Researcher: The binder covers a surface made largely of loops, with exposed aromatic side chains, on bacterial PurQ, a subunit of phosphoribosylformylglycinamidine synthase.

The target is: MHAAVIVFPGSNCDRDLAVAFERAGAKVSMVWHKDTDLPDGVDMVGIPGGFSFGDYLRCGAIAANSPICRSVVTHAERGGYVLGICNGFQVLTETGLLPGALRRNANLKYICKPVELRVEDCDTVFLRGYKPGQLITVPIAHHDGNYYLDDAKLAQLRDEGRIAFTYVSNPNGSVADIAGVVSRNGRVLGMMPHPERMAEPAHGGTDGKAMFDGLLDALAPA

The starting 63-residue minibinder is: NPFYETLNPAKQKIFERMYRAYEIDSIKIVALGRSQGRSEAEIEEMLDDNYEFMMTIAKLELQ

Folding the sequences together gives this model.
Amino acid sequence: MHAAVIVFPGSNCDRDLAVAFERAGAKVSMVWHKDTDLPDGVDMVGIPGGFSFGDYLRCGAIAANSPICRSVVTHAERGGYVLGICNGFQVLTETGLLPGALRRNANLKYICKPVELRVEDCDTVFLRGYKPGQLITVPIAHHDGNYYLDDAKLAQLRDEGRIAFTYVSNPNGSVADIAGVVSRNGRVLGMMPHPERMAEPAHGGTDGKAMFDGLLDALAPA
Amino acid sequence: NPFYETLNPAKQKIFERMYRAYEIDSIKIVALGRSQGRSEAEIEEMLDDNYEFMMTIAKLELQ
Repeated sequence: MHAAVIVFPGSNCDRDLAVAFERAGAKVSMVWHKDTDLPDGVDMVGIPGGFSFGDYLRCGAIAANSPICRSVVTHAERGGYVLGICNGFQVLTETGLLPGALRRNANLKYICKPVELRVEDCDTVFLRGYKPGQLITVPIAHHDGNYYLDDAKLAQLRDEGRIAFTYVSNPNGSVADIAGVVSRNGRVLGMMPHPERMAEPAHGGTDGKAMFDGLLDALAPA
Repeated sequence: NPFYETLNPAKQKIFERMYRAYEIDSIKIVALGRSQGRSEAEIEEMLDDNYEFMMTIAKLELQ
């Protein structure tokens, strides 16, 4: 499996995401946000978050206008895989690859802590390493993690089985406790929690590692 | 920095934090560009992009 990790100015999580893919056995290319093309043969695009300039609401919107994001959209439209984490999830909503929007946390505070997620019954390779109903612990770190959809679009997501993760105890006000959603074909995942920061023992746990191992198993060359 | 001089003291502190993050990120960008075999001209352009990105956010958030 070949993963391209996008490097945005001020991002701290690009290395964490690259390491999580590498430890699972992927070839990783780092792609600068002003580059116009993805490397040949990329299977998975990783869009990290954790911008070091601050997690301001507009960072993801500005990042979505970077030249590489048009190639990421084309990759997804051709059936390619995309993982957007935190600000990367915001990028996916801004480009239209995923529905909804990220808003300021309901309590208007920066939140940085481990959270418990429920793995939902969602047919996607991103959940291959998990069982439906499984509880996992991964960290969050954001001001703008409050995922919003109107009622009609929420009902559509539920009917289509596109809710991948929910918060056990909702930290940010996200509609229906949603922590992560997939595209209609299941090949684009956006999520606010950071599985790449719970992917090795030094992180304090490995519940995020199973996602990357499952992706490598699913997308291994035959 | 002319933009910095327009800010009140509270916003100046926020900008200073952003600027320190930009300086640290610039070190990372040079290391990345060199590891990828990019030319010095390409690395210079990446550093300019880093500055522009930081300033765009600062102008939108701190006005």

How do they meet?

Modeller: All structures and binding effects here are computed, not measured. The binder's second helix lies across target Gly10, Met30, Trp32 and Phe53, while its third reaches target Pro9, Lys34, Tyr56 and Ile62. Mutations are always in the binder, and each variant is compared with the reference, the best design so far.

Researcher: Do phenylalanine in place of Tyr22 and tyrosines in place of Asp49 and Met54 help or hurt?

Modeller: They hurt predicted binding badly. Originally, binder Tyr22 and Met54 touch target Phe53, and binder Asp49 touches target Lys34. The variant has no reliable placement to explain the loss, and the starting design stays the reference.

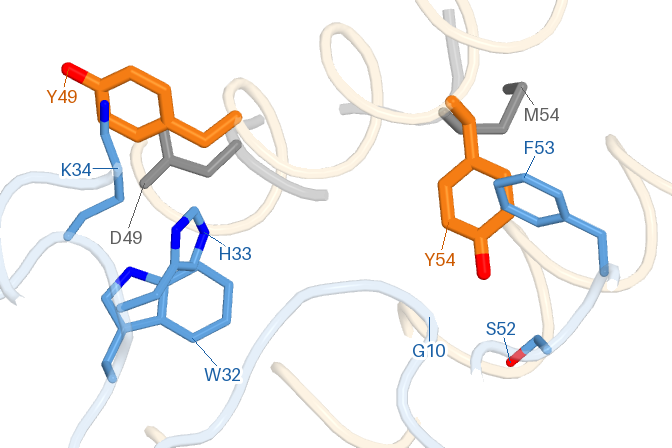
Tyrosines in place of Asp49 and Met54 near target Lys34 and Phe53, with old side chains gray, new ones orange and target residues blue. Dashes in these pictures mark polar contacts in a single prediction; only those that persist from model to model count as bonds in the text.

Researcher: How do phenylalanine in place of Leu32, asparagine in place of Asp49 and tryptophan in place of Phe53 alter the interaction?

Modeller: The predicted interaction is enhanced, and this becomes the reference. Binder Phe32 and Asn49 both gain contact with target Trp32, and the asparagine hydrogen-bonds to target His33. Binder Trp53 newly reaches target Phe8, His33, Phe51 and Ala63, and hydrogen-bonds to the target backbone at Pro9 and Phe51. Larger rings probably fill this surface better, though no mutation earns sole credit.

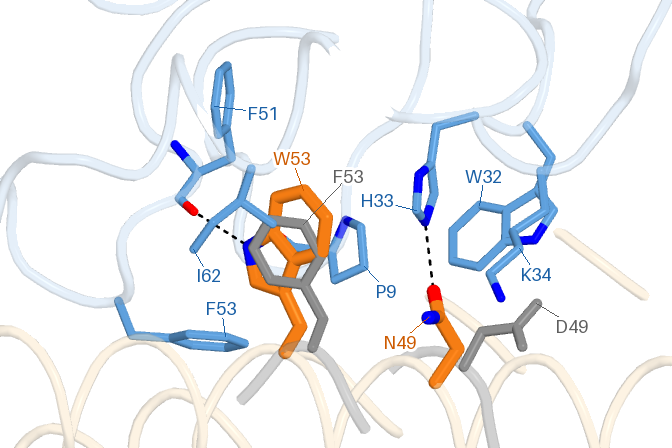
Tryptophan in place of Phe53 and asparagine in place of Asp49, near target Pro9, Trp32 and His33.

Researcher: Is binding worse with serine in place of Asp25, phenylalanine in place of Met54, alanine in place of Ile57 and arginine in place of Glu61?

Modeller: No, it is predicted to be better, and all four carry forward. Binder Ser25 keeps the hydrogen bond to target Gly10's backbone, while binder Phe54 and Arg61 still meet target Phe53 and Tyr56, respectively. The alanine gives up target Ser52 and Cys59, and binder Trp53 loses its bond to target Phe51, so contacts alone don't explain the gain.

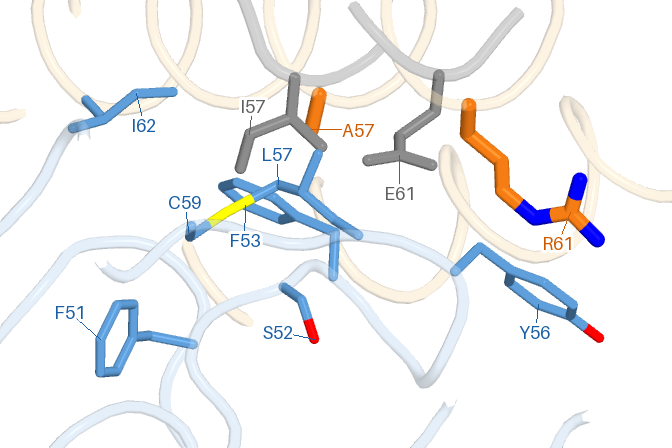
Alanine in place of Ile57 and arginine in place of Glu61, near target Phe53, Tyr56 and Cys59.

Researcher: Do isoleucine in place of Arg17, methionine in place of Asn50 and histidine in place of Arg61 favour binding?

Modeller: They strongly disfavour it in the model. Binder position 17 has no stable contact either way, and positions 50 and 61 keep their partners. Binder Ser25 loses its hydrogen bond to target Gly10, which may contribute.

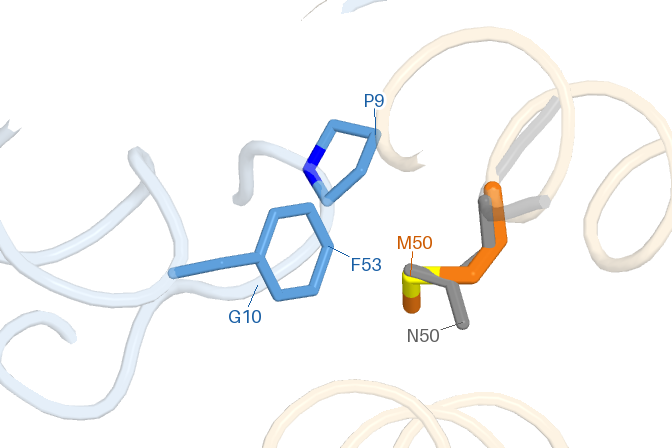
Methionine in place of Asn50, near target Pro9, Gly10 and Phe53.

Researcher: Would leucine in place of Phe32, glutamine in place of Glu44 and phenylalanine in place of Trp53 mature affinity?

Modeller: No, predicted affinity erodes sharply. The leucine loses target Trp32, and the phenylalanine loses target Phe8, His33 and Ala63 while gaining Cys59. Binder position 44 makes no lasting contact, so the two smaller side chains are the likelier cause.

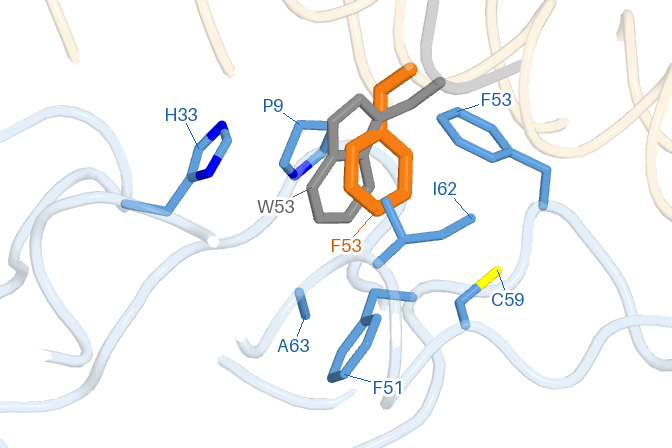
Phenylalanine in place of Trp53, near target Pro9, His33 and Ala63.

Researcher: Do valines in place of Ile14 and Ile29, with lysine in place of Arg38, help or hurt?

Modeller: They hurt greatly, with no dependable binding mode predicted. In the reference, binder Ile29 rests against target Trp32, and Arg38, in a binder loop, forms a salt bridge with target Asp35. Binder Ile14 has no steady target partner but might support the fold.

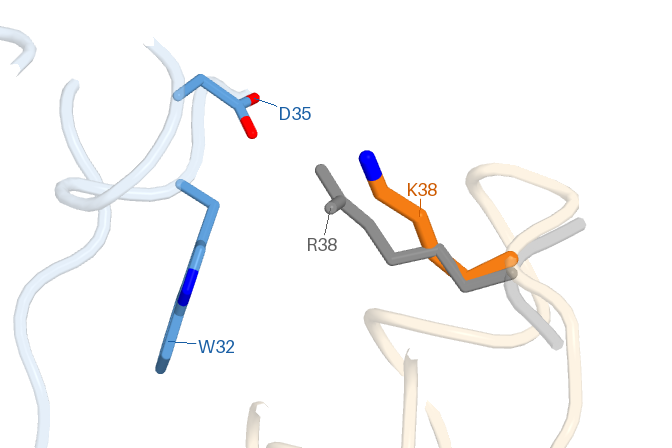
Lysine in place of Arg38, near target Trp32 and Asp35.

Researcher: How do leucines in place of Arg17 and Ala21, with lysine in place of Arg38, alter the interaction?

Modeller: The modelled interaction is diminished. Binder Leu21 still touches target Phe53, and the lysine preserves the salt bridge. However, binder Gln36 loses its hydrogen bond to target Met30's backbone, a possible cause.

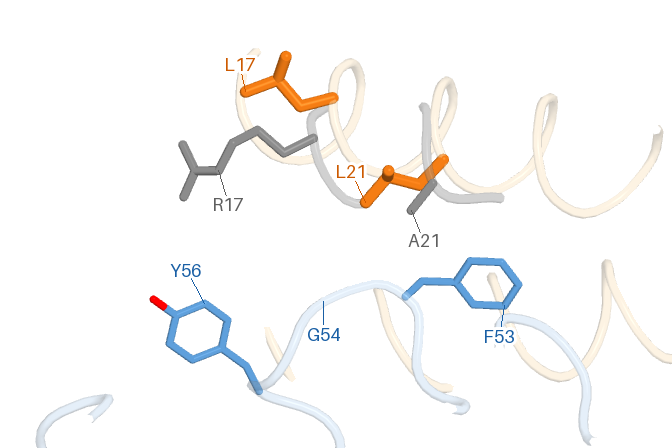
Leucines in place of Ala21 and Arg17, with target Phe53, Gly54 and Tyr56.

Researcher: Is binding worse with valine in place of Met46, methionine in place of Trp53 and tyrosine in place of Arg61?

Modeller: Yes, far worse by prediction, and the binder's placement becomes uncertain. Binder Met46 normally covers target Trp32. Valine may fall short of it, and flexible methionine probably cannot reproduce tryptophan's broad, flat contact.

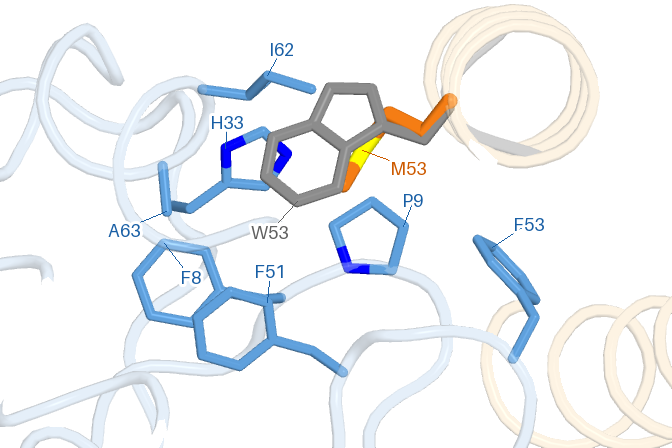
Methionine in place of Trp53, laid onto the reference pose near target Phe8, Pro9 and His33.

Researcher: Do asparagine in place of Tyr22, methionine in place of Ile29 and serine in place of Gln36 favour binding?

Modeller: They disfavour predicted binding. The asparagine and methionine retain target Phe53 and Trp32, respectively, but the serine loses the hydrogen bond to target Met30, probably because it is too short.

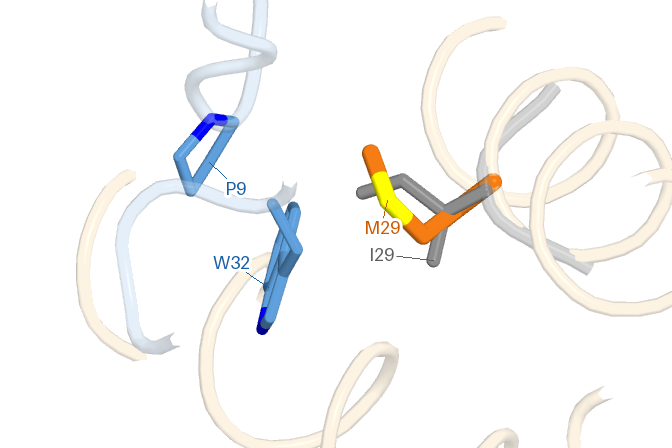
Methionine in place of Ile29, near target Pro9 and Trp32.

Researcher: Would lysine in place of Arg20, leucine in place of Ala21 and tyrosine in place of Leu60 mature affinity?

Modeller: Yes, predicted affinity improves, making this the reference. Binder Leu60 only grazes target Ile62, whereas tyrosine lies against target Tyr56 and Arg58, good partners for an aromatic ring. Binder Arg61 gains a hydrogen bond to target Gly54's backbone. The lysine makes no stable contact and the leucine keeps target Phe53, so tyrosine is the plausible, though unisolated, contributor.

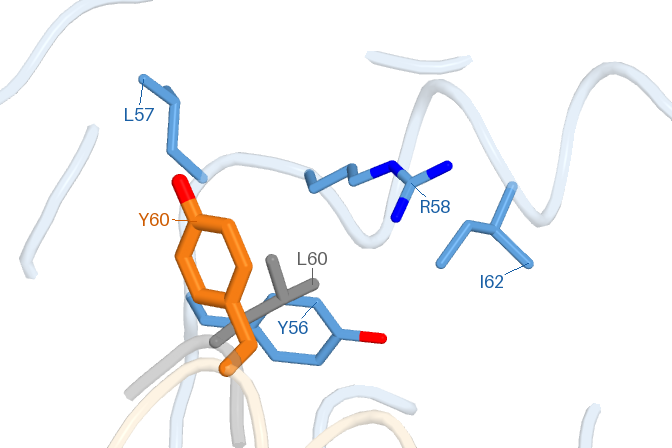
Tyrosine in place of Leu60, near target Tyr56, Arg58 and Ile62.

Researcher: Do lysine in place of Trp53, leucine in place of Phe54, tyrosine in place of Ala57 and phenylalanine in place of Arg61 help or hurt?

Modeller: They hurt severely in the prediction, which yields no trustworthy complex. Lysine would bring charge into a largely nonpolar site, tyrosine may crowd target Phe53 and Tyr56, and phenylalanine cannot make arginine's side-chain hydrogen bonds.

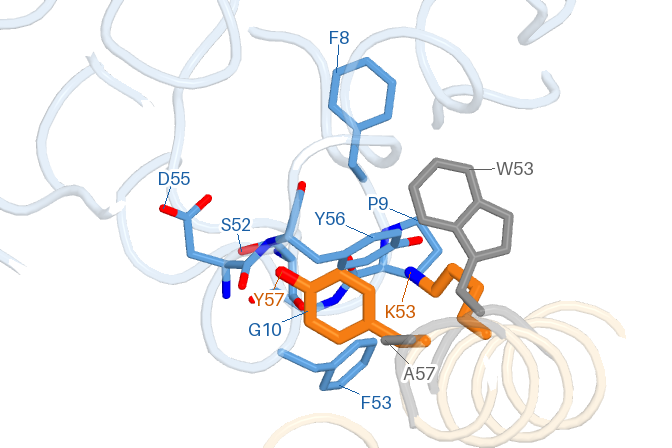
Lysine in place of Trp53 and tyrosine in place of Ala57, laid onto the reference pose near target Pro9, Phe53 and Tyr56.

Researcher: How do arginine in place of Lys28, leucine in place of Met46 and aspartate in place of Phe54 alter the interaction?

Modeller: The computed interaction is greatly diminished, with no clear placement. Binder Lys28 only brushes target Ser11 and Asn12 in the reference. Putting a charge against target Phe53, or disturbing the packing on target Trp32, seems more costly.

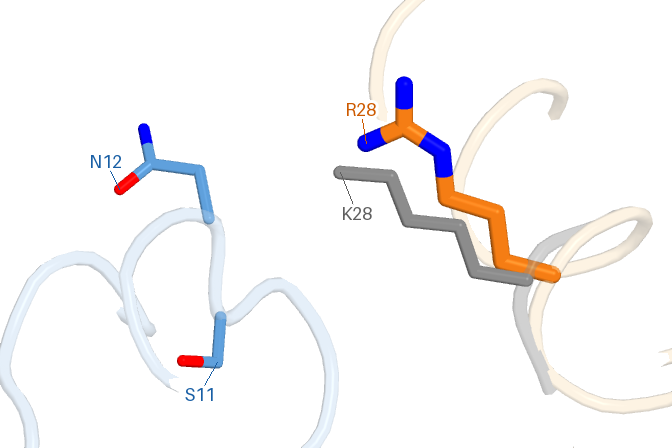
Arginine in place of Lys28, laid onto the reference pose near target Ser11 and Asn12.

Researcher: Is binding worse with aspartates in place of Asn49 and Arg61, glutamine in place of Asn50 and leucine in place of Tyr60?

Modeller: Yes, it is predicted to be much worse. Binder Asp49 loses target Trp32 and His33, binder Asp61 loses the bonds to the target backbone at Phe53 and Gly54, and binder Leu60 and Ala57 lose target Tyr56. New contacts, including a bond from the leucine's backbone to target Arg58, apparently cannot compensate.

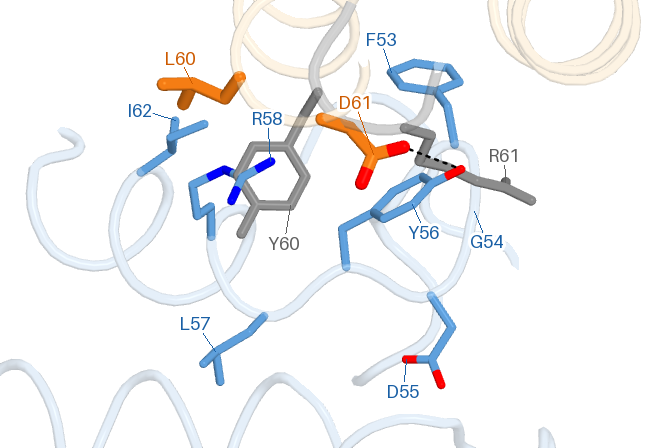
Aspartate in place of Arg61 and leucine in place of Tyr60, near target Gly54, Tyr56 and Arg58.

Researcher: Do leucine in place of Asn49 and isoleucines in place of Trp53 and Phe54 favour binding?

Modeller: They heavily disfavour modelled binding, leaving no convincing pose. Leucine cannot supply the hydrogen bond to target His33, and the isoleucines remove rings from beside target Pro9 and Phe53. Hydrophobicity alone seems insufficient.

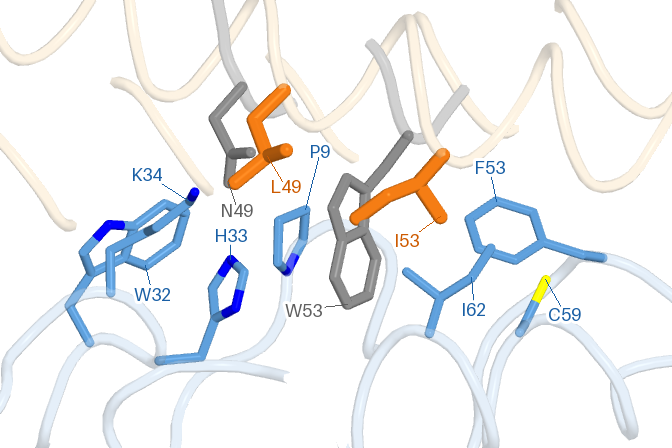
Isoleucine in place of Trp53 and leucine in place of Asn49, near target Pro9, Trp32 and His33.

Researcher: Would tyrosine in place of Met46, leucine in place of Asn50 and methionine in place of Trp53 mature affinity?

Modeller: No, expected affinity falls steeply. The reference side chains cover target Trp32, Pro9 and their neighbours. Reshaping them together may spoil that fit, but the variant's contacts are too uncertain to tell.

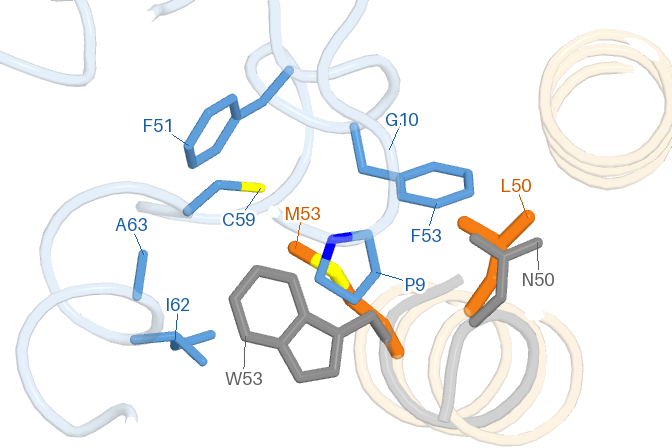
Methionine in place of Trp53 and leucine in place of Asn50, near target Pro9, Phe53 and Ile62.

Researcher: Do valines in place of Phe32 and Ala57, methionine in place of Trp53 and aspartate in place of Tyr60 help or hurt?

Modeller: They hurt predicted binding greatly, and no credible arrangement emerges. The rings that meet target Trp32, Pro9 and Tyr56 all disappear, probably weakening packing along both helices.

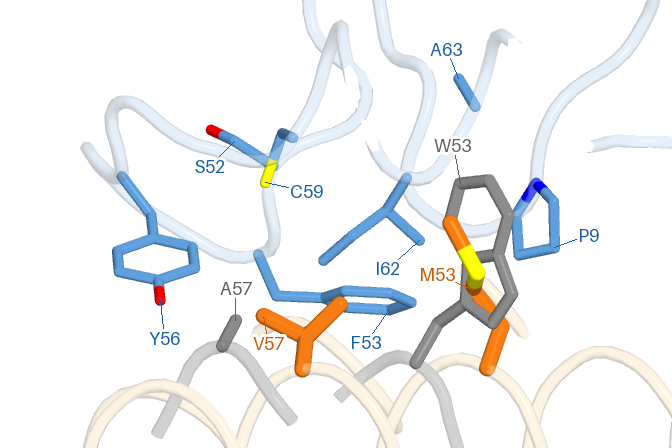
Methionine in place of Trp53 and valine in place of Ala57, near target Pro9, Phe53 and Tyr56.

Researcher: How do valine in place of Phe32, methionine in place of Gln36 and isoleucines in place of Met46 and Tyr60 alter the interaction?

Modeller: The predicted interaction is much diminished, with no settled pose even though binder Trp53 remains. Methionine cannot replace glutamine's hydrogen bond to target Met30, and the branched replacements may cover target Trp32 and Tyr56 poorly.

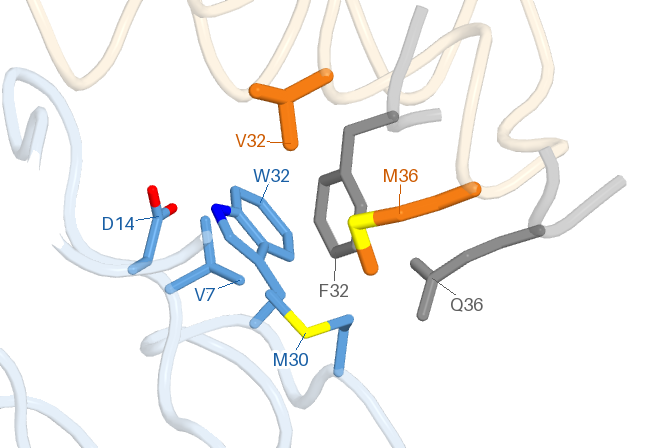
Valine in place of Phe32 and methionine in place of Gln36, near target Val7, Met30 and Trp32.

Researcher: Which design is best overall?

Modeller: The reference carrying Lys20, Leu21, Ser25, Phe32, Asn49, Trp53, Phe54, Ala57, Tyr60 and Arg61. It is predicted to bind far better than the start, with a confidently modelled interface.

Its sequence is: NPFYETLNPAKQKIFERMYKLYEISSIKIVAFGRSQGRSEAEIEEMLDNNYEWFMTAAKYRLQ

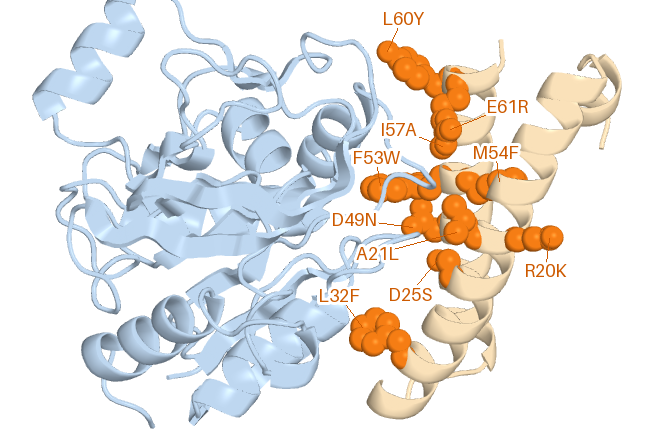
The final complex, with the target pale blue, the binder pale orange and side chains that differ from the start as orange spheres.

Researcher: What does this target want from a binder?

Modeller: The predictions favour broad aromatic packing supported by hydrogen bonds, although grouped mutations leave each position's share an inference. On the binder's third helix, they favour Trp53 against target Phe8, Pro9, His33, Ile62 and Ala63. Binder Phe54 and a small Ala57 meet target Phe53, while binder Tyr60 and Arg61 engage the target's Tyr56 loop. Target Trp32 is covered by the binder's nonpolar Ile29, Phe32 and Met46.

The favoured polar links run from binder Ser25, Gln36 and Arg61 to the target backbone, from binder Asn49 to target His33, and from binder Arg38 to target Asp35. The predictions argue against shrinking the rings at binder positions 32, 53, 54 and 60, replacing Met46, or removing hydrogen-bond donors at 36 and 49. They also discourage lysine at binder position 53 and aspartate at 54, 60 or 61.